# Working Out What a Minibinder Needs Against a Chlamydiota Double Zinc Ribbon Protein

The target is a double zinc ribbon domain-containing protein from Chlamydiota.

Target sequence: MTAFRTALNFLFPPLCFHCSAFVKERKLLCKACLEQFTLLSPGERCRVCFAPLENRKSLCGRCPAQALRLAAAFEYEGPVVSLLTAFKEGRQFALARTFAAFITAQLVALNWPIPDLILPLPLPLGSRFFVGYDSNALLAREVGRFLFRPSLSILKTGFSQELFVLRKKRKIADQTLLLIADFMTTQMTFRMAAEALKNSFSGPVFGLSVACRSEEPFPAKECR

Starting minibinder: MKEEIEELIKLAKKLAKKSKKSSKDAKKLMKEILKILEEADESDDLDEVIRRIVYKVGKKSLKNGKDLKPLKKFLAYFVMFFFDFDQ

Predicted structure:
């Protein structure tokens, strides 16, 4: 035990993952960085695209009426970036359960229906050879454990990078689906996943990520 | 598990006291969380304790449409206490 633990300690000194301050054993962040780890408030965000709202609005005014509903747990900044990097590139698998707890809390705060199925967005075809690890699939599995719902990796990237396809032919009639990703870079990625599913199911689809960037709200004129 | 729950109970008591200009809702929620932690002290499934608290916190965040900062801070501490990276 000691030799095995000592071999791993060079990777995991008792330092904060964000600011490198010393931390107690078994802690990922110092207290100051942990205080920056705050869920976004759904009431301050557009109910469709999750863009920030400045006044007492409920919608940003830029989303089409039938747009896919999207949200995120955190802004992509500060300690959130450091932990997401550790999760995706540092292979810190235990963070999947940590993020899943926050995603579950945000799902409840959004008052979205509890999904029947949790579906991870696929990683690009080449990334699994270099990483050997599917962070979105692991995250979706942990969300499913919190919700008592199955997670299914039924989407894959097609031959075109703009097209997702089902891994297997499936009938998912009238089920609520939750699409999961660690980081929402564009809303188009979630929309392409929902499009790939539309011929196999008739229930509502929602997208929820660990983090988002809010600097460029979705323009209404580009929503055709 | 018992040691970790005791630390969370101490934290919840501190946050309940520091709510000087407390929302009634925030104080009430901290008392409910304390009850969950105390009832789960023995041999309960840690996943179930986490689920109950996560759901309670999420539901309270919805009720008033307002962000309760102490509640979000407690959630961060709570999640990080139970999901430490272990080697």
């Amino acid at each position: 035990m000691t030799a095995f633990r000592t071999a791993l300690n060079f990777l995991f000194p008792p330092l904060c993952f964000h600011c490198s301050a010393f931390v107690k054993e078994r802690k990922l962040l110092c207290k100051a960085c942990l205080e920056q780890f705050t869920l976004l408030s759904p009431g301050e965000r557009c109910r469709v695209c999750f863009a920030p709202l400045e006044n007492r609005k409920s919608l940003c005014g830029r989303c089409p009426a039938q747009a896919l509903r999207l949200a995120a747990a955190f802004e992509y900044e500060g300690p959130v970036v450091s932990l997401l990097t550790a999760f995706k590139e540092g292979r810190q698998f235990a963070l999947a359960r940590t993020f899943a707890a926050f995603i579950t809390a945000q799902l409840v705060a959004l008052n979205w229906p509890i999904p029947d199925l949790i579906l991870p967005l696929p990683l690009p075809l080449g990334s699994r050879f270099f990483v050997g690890y599917d962070s979105n699939a692991l995250l979706a599995r942990e969300v499913g454990r919190f919700l008592f719902r199955p997670s299914l990796s039924i989407l894959k990237t097609g031959f075109s990078q703009e097209l997702f396809v089902l891994r297997k032919k499936r009938k998912i009639a009238d089920q609520t689906l939750l699409l999961i990703a660690d980081f929402m870079t564009t809303q188009m990625t979630f929309r392409m996943a929902a499009e790939a599913l539309k011929n196999s199911f008739s229930g509502p689809v929602f997208g929820l990520s660990v983090a988002c960037r809010s600097e460029e709200p979705f323009p209404a004129k580009e929503c055709r | 598990m018992k040691e970790e729950i005791e630390e969370l109970i101490k934290l919840a008591k501190k946050l309940a006291k520091k709510s000087k200009k407390s929302s009634k809702d925030a104080k009430k929620l901290m008392k409910e969380i304390l009850k969950i932690l105390e009832e789960a002290d023995e041999s309960d499934d840690l996943d179930e304790v986490i689920r109950r608290i996560v759901y309670k916190v999420g539901k309270k965040s919805l009720k008033n449409g307002k962000d309760l900062k102490p509640l979000k801070k407690f959630l961060a501490y709570f999640v990080m206490f139970f999901f430490d990276f272990d080697q």

Every structure and every binding outcome below is computed; none has been measured.

## Round 1: R51V and V54D

Two replacements on the binder's helix 3, R51V and V54D, are made together in the starting design. How does the pair fare?

It ranks far worse, so the starting design remains the running best. R51 had hydrogen-bonded through its side chain to the backbone of target R145 and F146 and rested against F148, while V54 sat against A101, T104 and A105. The variant no longer gives a trustworthy modelled complex. Valine cannot replace arginine's hydrogen bonds, and aspartate probably brings an unwelcome charge to a largely nonpolar patch, but the pair cannot be separated.

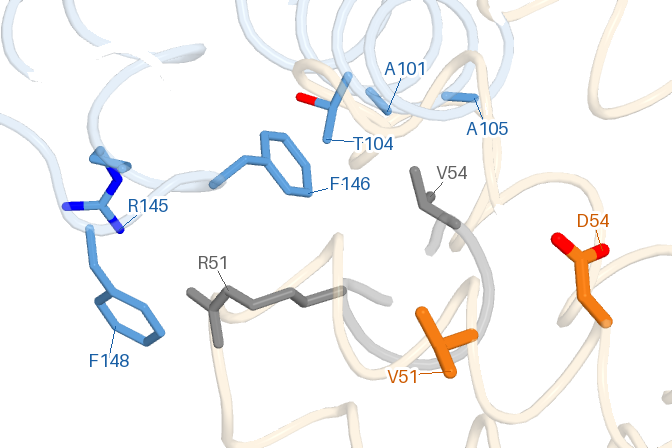
Close-up of R51V and V54D laid onto the earlier design's pose, with the old side chains gray, the new ones orange and target residues A101, T104, A105, R145, F146 and F148 blue. Only one of the repeated predictions is pictured each time, with dashes for its possible hydrogen bonds; some don't hold up in repeat predictions, and the text doesn't count them.

## Round 2: M80F and F83Y

On helix 4, M80 becomes F and F83 becomes Y. Does exchanging one large side chain for another matter?

Predicted binding is improved, and both replacements carry forward. M80 touched L34, F37 and T98 on the target; F80 keeps these and adds L29, L83 and F102. Y83 holds on to R97 and F146 but gives up T98 and A101. The broader nonpolar contact of F80 is a plausible reason for the gain, though F83Y came with it.

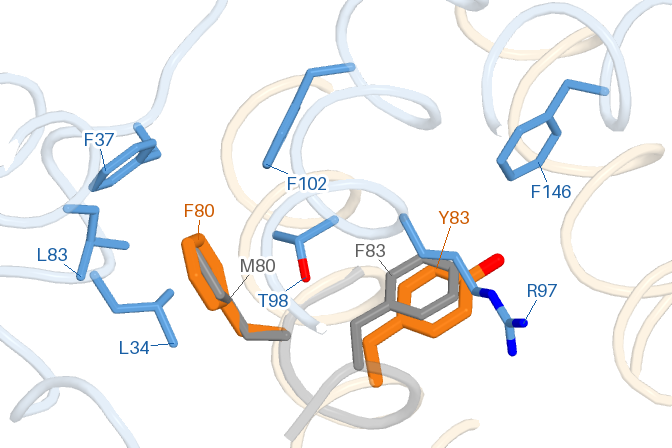
Close-up of M80F and F83Y with target residues L34, F37, L83, R97, T98, F102 and F146.

## Round 3: V79F

Next to F80, V79 is replaced by the larger F. Is there room for another aromatic ring?

The variant ranks worse and is dropped. F79 meets the same target residues as V79 did: T98, A101 and F102. The losses are nearby, where L75 leaves L39, A76 leaves F37 and Y77 leaves E35. The added bulk may be disturbing its neighbors without winning any new contact of its own.

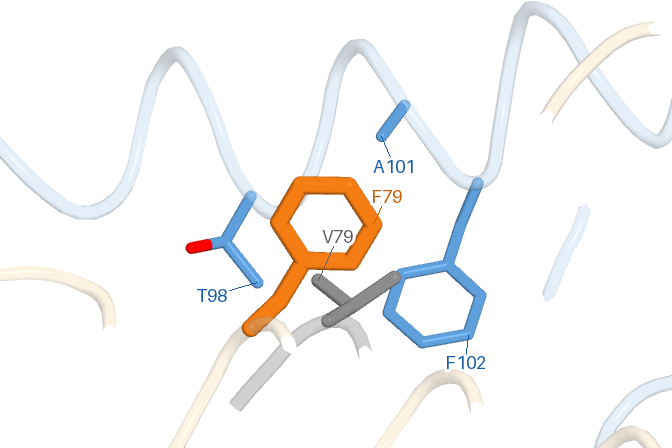
Close-up of V79F with target residues T98, A101 and F102.

## Round 4: V54W and F85Y

V54W on helix 3 is paired with F85Y near the end of helix 4. What does the computation make of them?

Computed binding goes down, and the running best stands. W54 still contacts A101, T104 and A105, but neighboring Y55 loses T104 and V108. Residue 85 also loses the hydrogen bond its backbone made to R26. Tryptophan's size may be crowding this surface, although the contribution of F85Y is unknown.

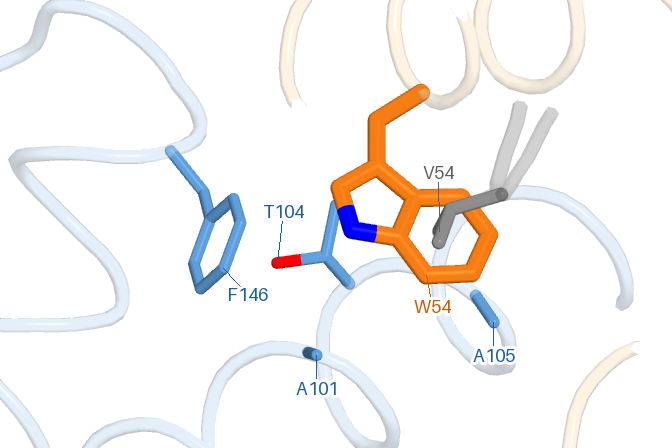
Close-up of V54W with target residues A101, T104, A105 and F146.

## Round 5: G58L and A76V

Two small residues grow: G58 on helix 3 becomes L, and A76 on helix 4 becomes V. Can the interface take them both?

This pair ranks far worse and is rejected. G58 lies close to A105, V108 and A109, while A76 contacts F37 and F102. With both replacements the model no longer places the binder confidently. Lack of space is a reasonable suspicion, but this round cannot say at which position.

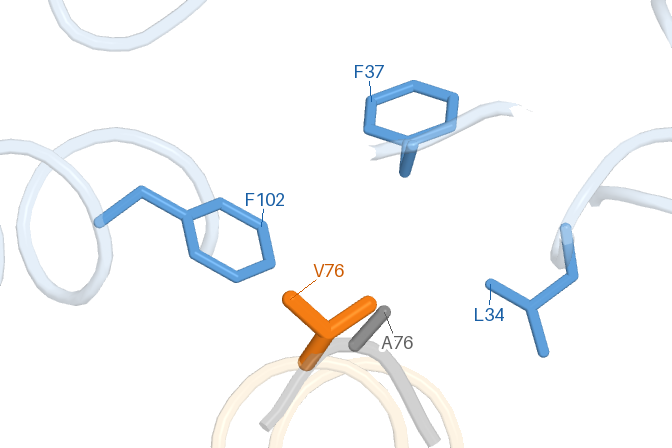
Close-up of A76V with target residues L34, F37 and F102.

## Round 6: L62R and D84E

L62, on helix 3, becomes R, and D84, on helix 4, becomes the longer acid E. What is the effect?

The variant ranks better, and both replacements are kept. L62 had touched only N111. R62 hydrogen-bonds through its side chain to N111 and to the backbone of V108, and also contacts A109. E84 forms a salt bridge with K27, where D84 had only been in contact. New polar and charged partnerships fit the gain, without showing how much each replacement gives.

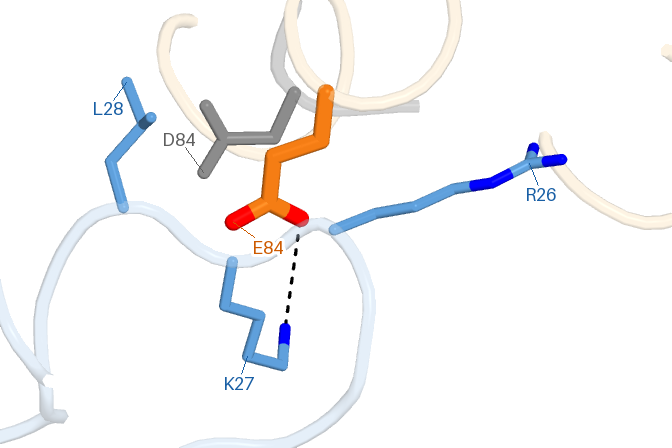
Close-up of D84E with target residues R26, K27 and L28.

## Round 7: Y55V

On helix 3, Y55 is cut down to V. How much does the aromatic ring contribute?

Predicted binding is essentially unchanged, so Y55 stays. Both side chains rest against V108, and valine, though smaller, is still nonpolar. That shared contact may be most of what the position offers.

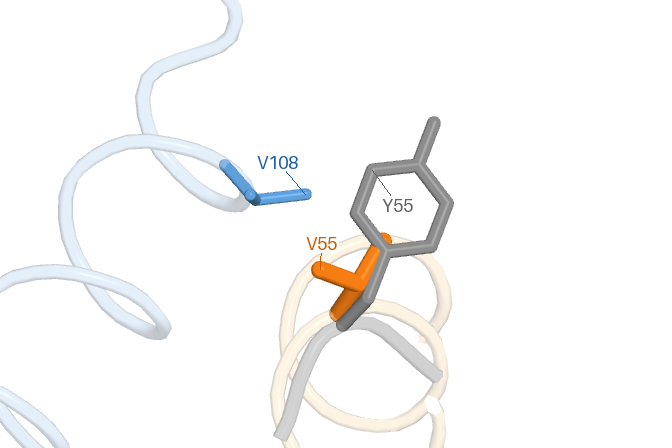
Close-up of Y55V with target residue V108.

## Round 8: A76V

A76V returns, this time alone and on the updated running best. Does it behave differently without G58L?

It does: the variant is expected to enhance affinity and becomes the running best. V76 keeps A76's contact with F37 and adds F102, as suits a slightly larger nonpolar side chain. Nearby, K73 gains side-chain hydrogen bonds to the backbone of E35 and F37, though K72 loses its own to L39. The result also shifts suspicion for round 5 toward G58L.

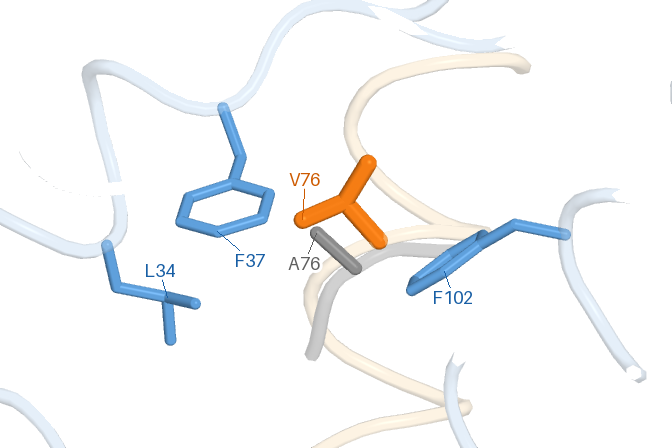
Close-up of A76V with target residues L34, F37 and F102.

## Round 9: K59E

On helix 3, K59 becomes E, reversing its charge. Does the target notice?

Hardly: the variant ranks about level, and K59 is retained. Either side chain contacts V108, and neither forms a salt bridge. With no charged partner there, the sign of the charge probably matters little.

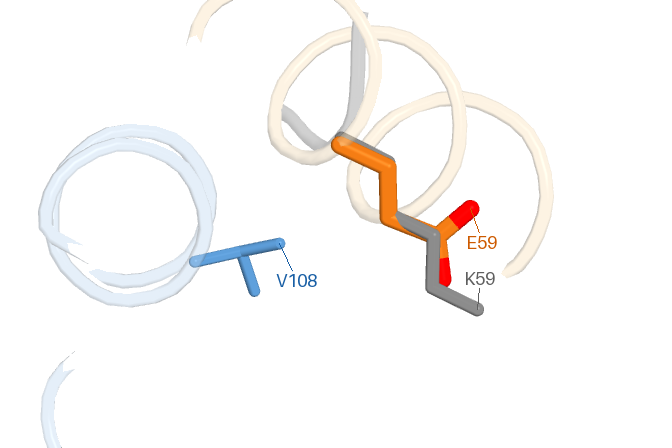
Close-up of K59E with target residue V108.

## Round 10: V79A and E84Q

Helix 4 takes two replacements, V79A and E84Q. One removes bulk and the other removes charge. With what result?

Predicted binding is much weaker, and both are discarded. A79 keeps F102 but no longer packs against T98 or A101, although its backbone hydrogen-bonds to T98. Q84 touches R26 and loses the salt bridge with K27, which an uncharged side chain cannot form. Y83 also loses R97 and T98. Either replacement could be harmful; the round does not separate them.

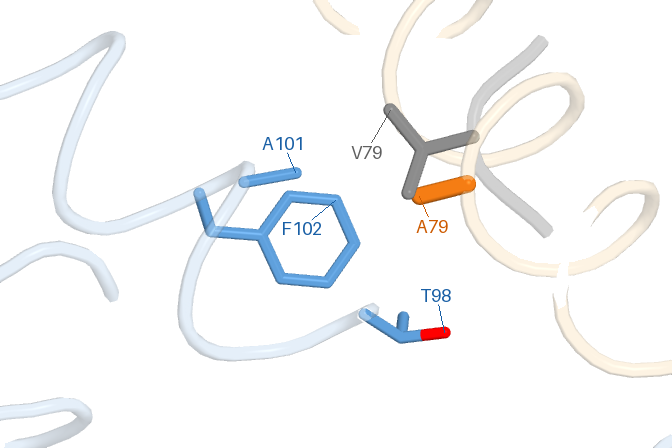
Close-up of V79A with target residues T98, A101 and F102.

## Round 11: V54I and G58N

Helix 3 is altered at V54, now I, and at G58, now N. Are these gentler substitutions tolerated?

The pair ranks worse, leaving the running best in place. I54 keeps A105 and gains V108 but loses A101 and T104. N58 gains a side-chain hydrogen bond to the backbone of A105, yet Y55 loses T104 and its hydrogen bond to the backbone of F146. The added bulk may upset a close fit, and the new hydrogen bond does not make up for it.

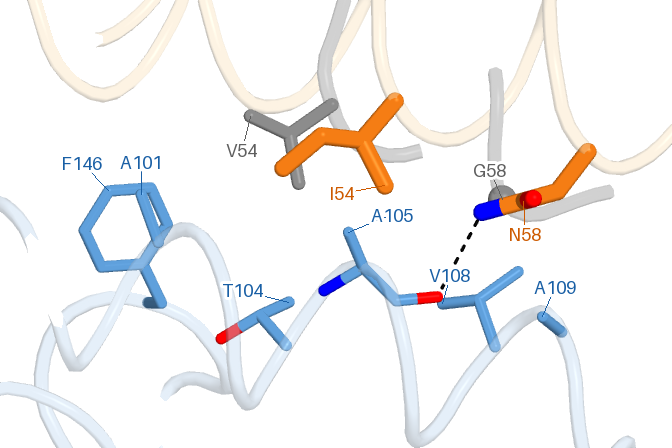
Close-up of V54I and G58N with target residues A101, T104, A105, V108, A109 and F146.

## Round 12: D41K and Y77E

D41K, on helix 2, is combined with Y77E on helix 4. What happens when one site is away from the target and the other is on it?

Computed binding goes up, and both replacements carry forward. Residue 41 has no steady target contact before or after. Y77 had packed against L34 and E35 and hydrogen-bonded to E35, whereas E77 only grazes L34. Elsewhere, I50 gains F146 and K72 gains L39, but Y55 loses its hydrogen bond to F146. These contacts do not clearly explain the improvement.

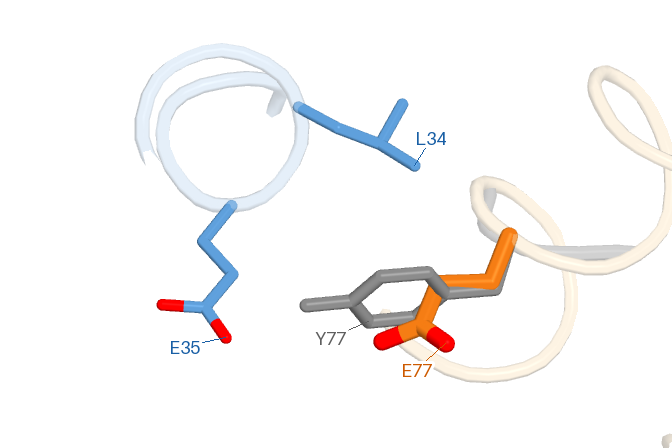
Close-up of Y77E with target residues L34 and E35.

## Round 13: K17R and Q87N

K17R keeps a positive charge on helix 1, and Q87N shortens a polar side chain in the tail. Do they register?

Predicted binding is about the same, and neither is adopted. Residue 17 has no steady contact with the target, and residue 87 makes only marginal ones, near R26 and, as N87, A94. Similar chemistry at the margins gives little reason to expect a change.

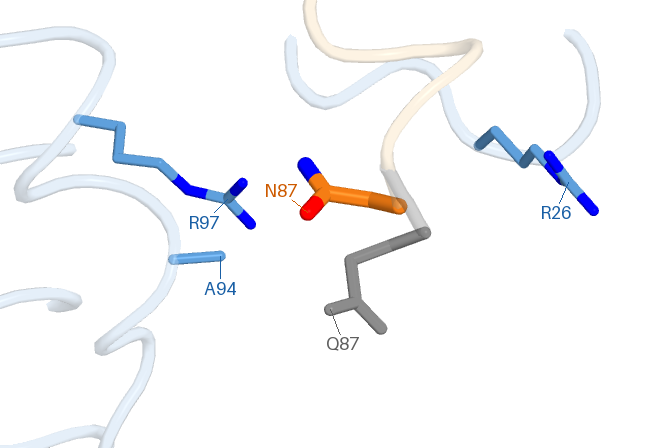
Close-up of Q87N with target residues R26, A94 and R97.

## Round 14: A16L and Y55I

A16L, on helix 1, is joined by Y55I on helix 3. Is the pair felt at the interface?

Not noticeably: the variant ranks level with the running best, which stays. Residue 16 has no steady target contact. Y55 touches T104 and V108, while I55 keeps only a faint contact with V108. As with Y55V, losing the ring costs little in the prediction.

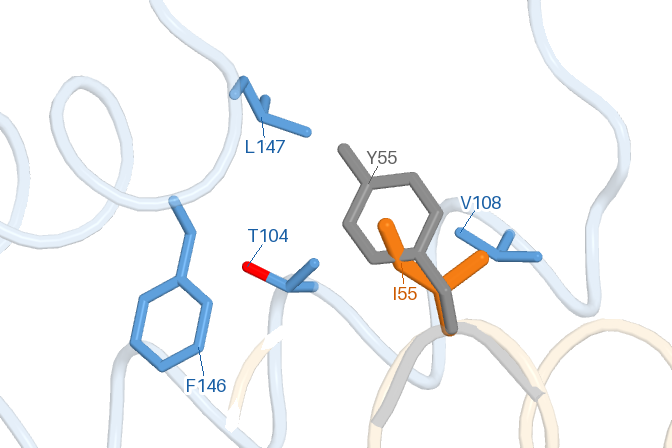
Close-up of Y55I with target residues T104, V108, F146 and L147.

## Round 15: E84I

E84 alone is replaced by the nonpolar I. Can greasy contact stand in for charge?

The replacement is expected to reduce affinity greatly, and E84 remains. I84 contacts R26 and L28 but cannot keep the salt bridge with K27. V54 also loses F146, and R62 loses its hydrogen bond to the backbone of V108. Losing a negative charge beside basic residues is the likeliest reason.

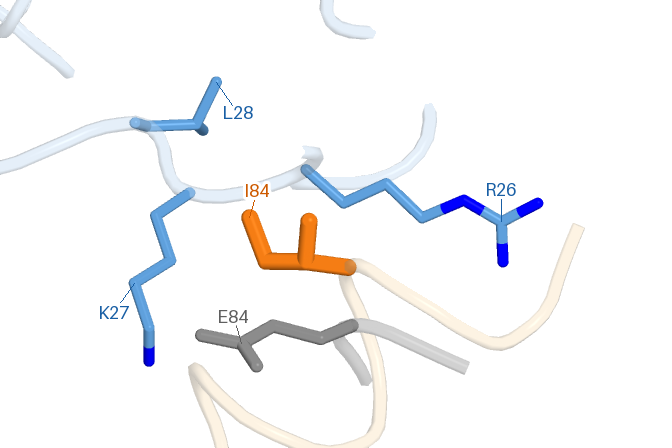
Close-up of E84I with target residues R26, K27 and L28.

## Round 16: Y55I and K73R

Y55I reappears, now with K73R on helix 4. Does arginine improve on lysine?

The pair ranks worse and is not kept. R73 hydrogen-bonds through its side chain to the backbone of L34, E35 and F37, but loses K73's hydrogen bond to T38. Since Y55I was neutral alongside A16L, K73R is the likelier cause, though not a proven one. The contact count does not explain the drop, as R73 gains partners overall.

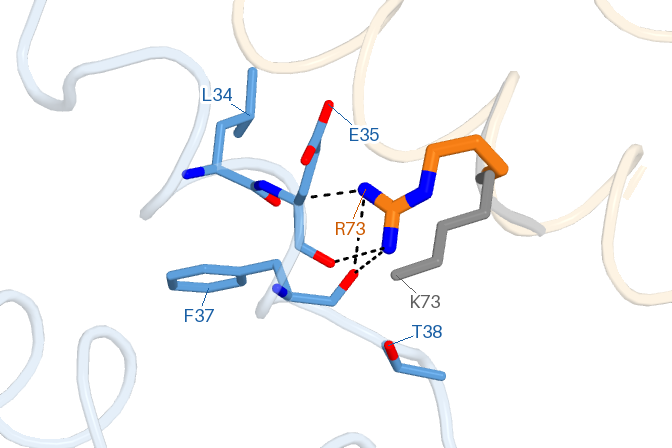
Close-up of K73R with target residues L34, E35, F37 and T38.

## The final design

The overall best is the design adopted in round 12, predicted to bind far better than the start. It carries D41K, L62R, A76V, Y77E, M80F, F83Y and D84E.

Final sequence: MKEEIEELIKLAKKLAKKSKKSSKDAKKLMKEILKILEEAKESDDLDEVIRRIVYKVGKKSRKNGKDLKPLKKFLVEFVFFFYEFDQ

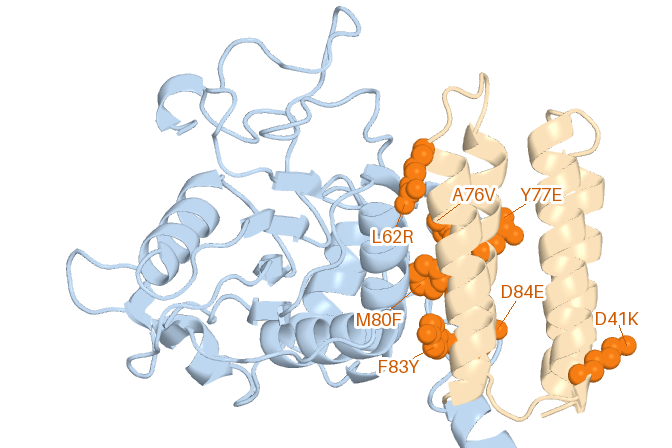
The whole final complex, with the target pale blue, the binder pale orange and the side chains that differ from the start as orange spheres.

## What this target wants from a binder

The predictions favor two binder helices, 3 and 4, with a nonpolar core and polar or charged contacts around it.

In the core, position 80 suits phenylalanine, which meets L34, F37, L83, T98 and F102, though it arrived with F83Y. Position 76 favors valine over alanine, a result seen in isolation. Position 79 favors valine: phenylalanine alone ranks worse, and alanine fails alongside E84Q. Valine also looks best at 54, since D, W and I all lose, though each was tested with a partner.

Around the core, position 84 calls for a negative charge near R26 and K27. Isoleucine alone is heavily penalized there, and glutamine fails in a pair. Arginine at 62 is favored for its hydrogen bonds near V108 and N111, with credit shared with D84E. Keeping R51 and K73 is the safer choice, on evidence from pairs only.

Avoid bulk at G58, where leucine and asparagine both appear in losing pairs. Positions 55 and 59 are more forgiving, so changes there promise little. The gain from D41K and Y77E remains unexplained, and is better treated as an observation than a rule.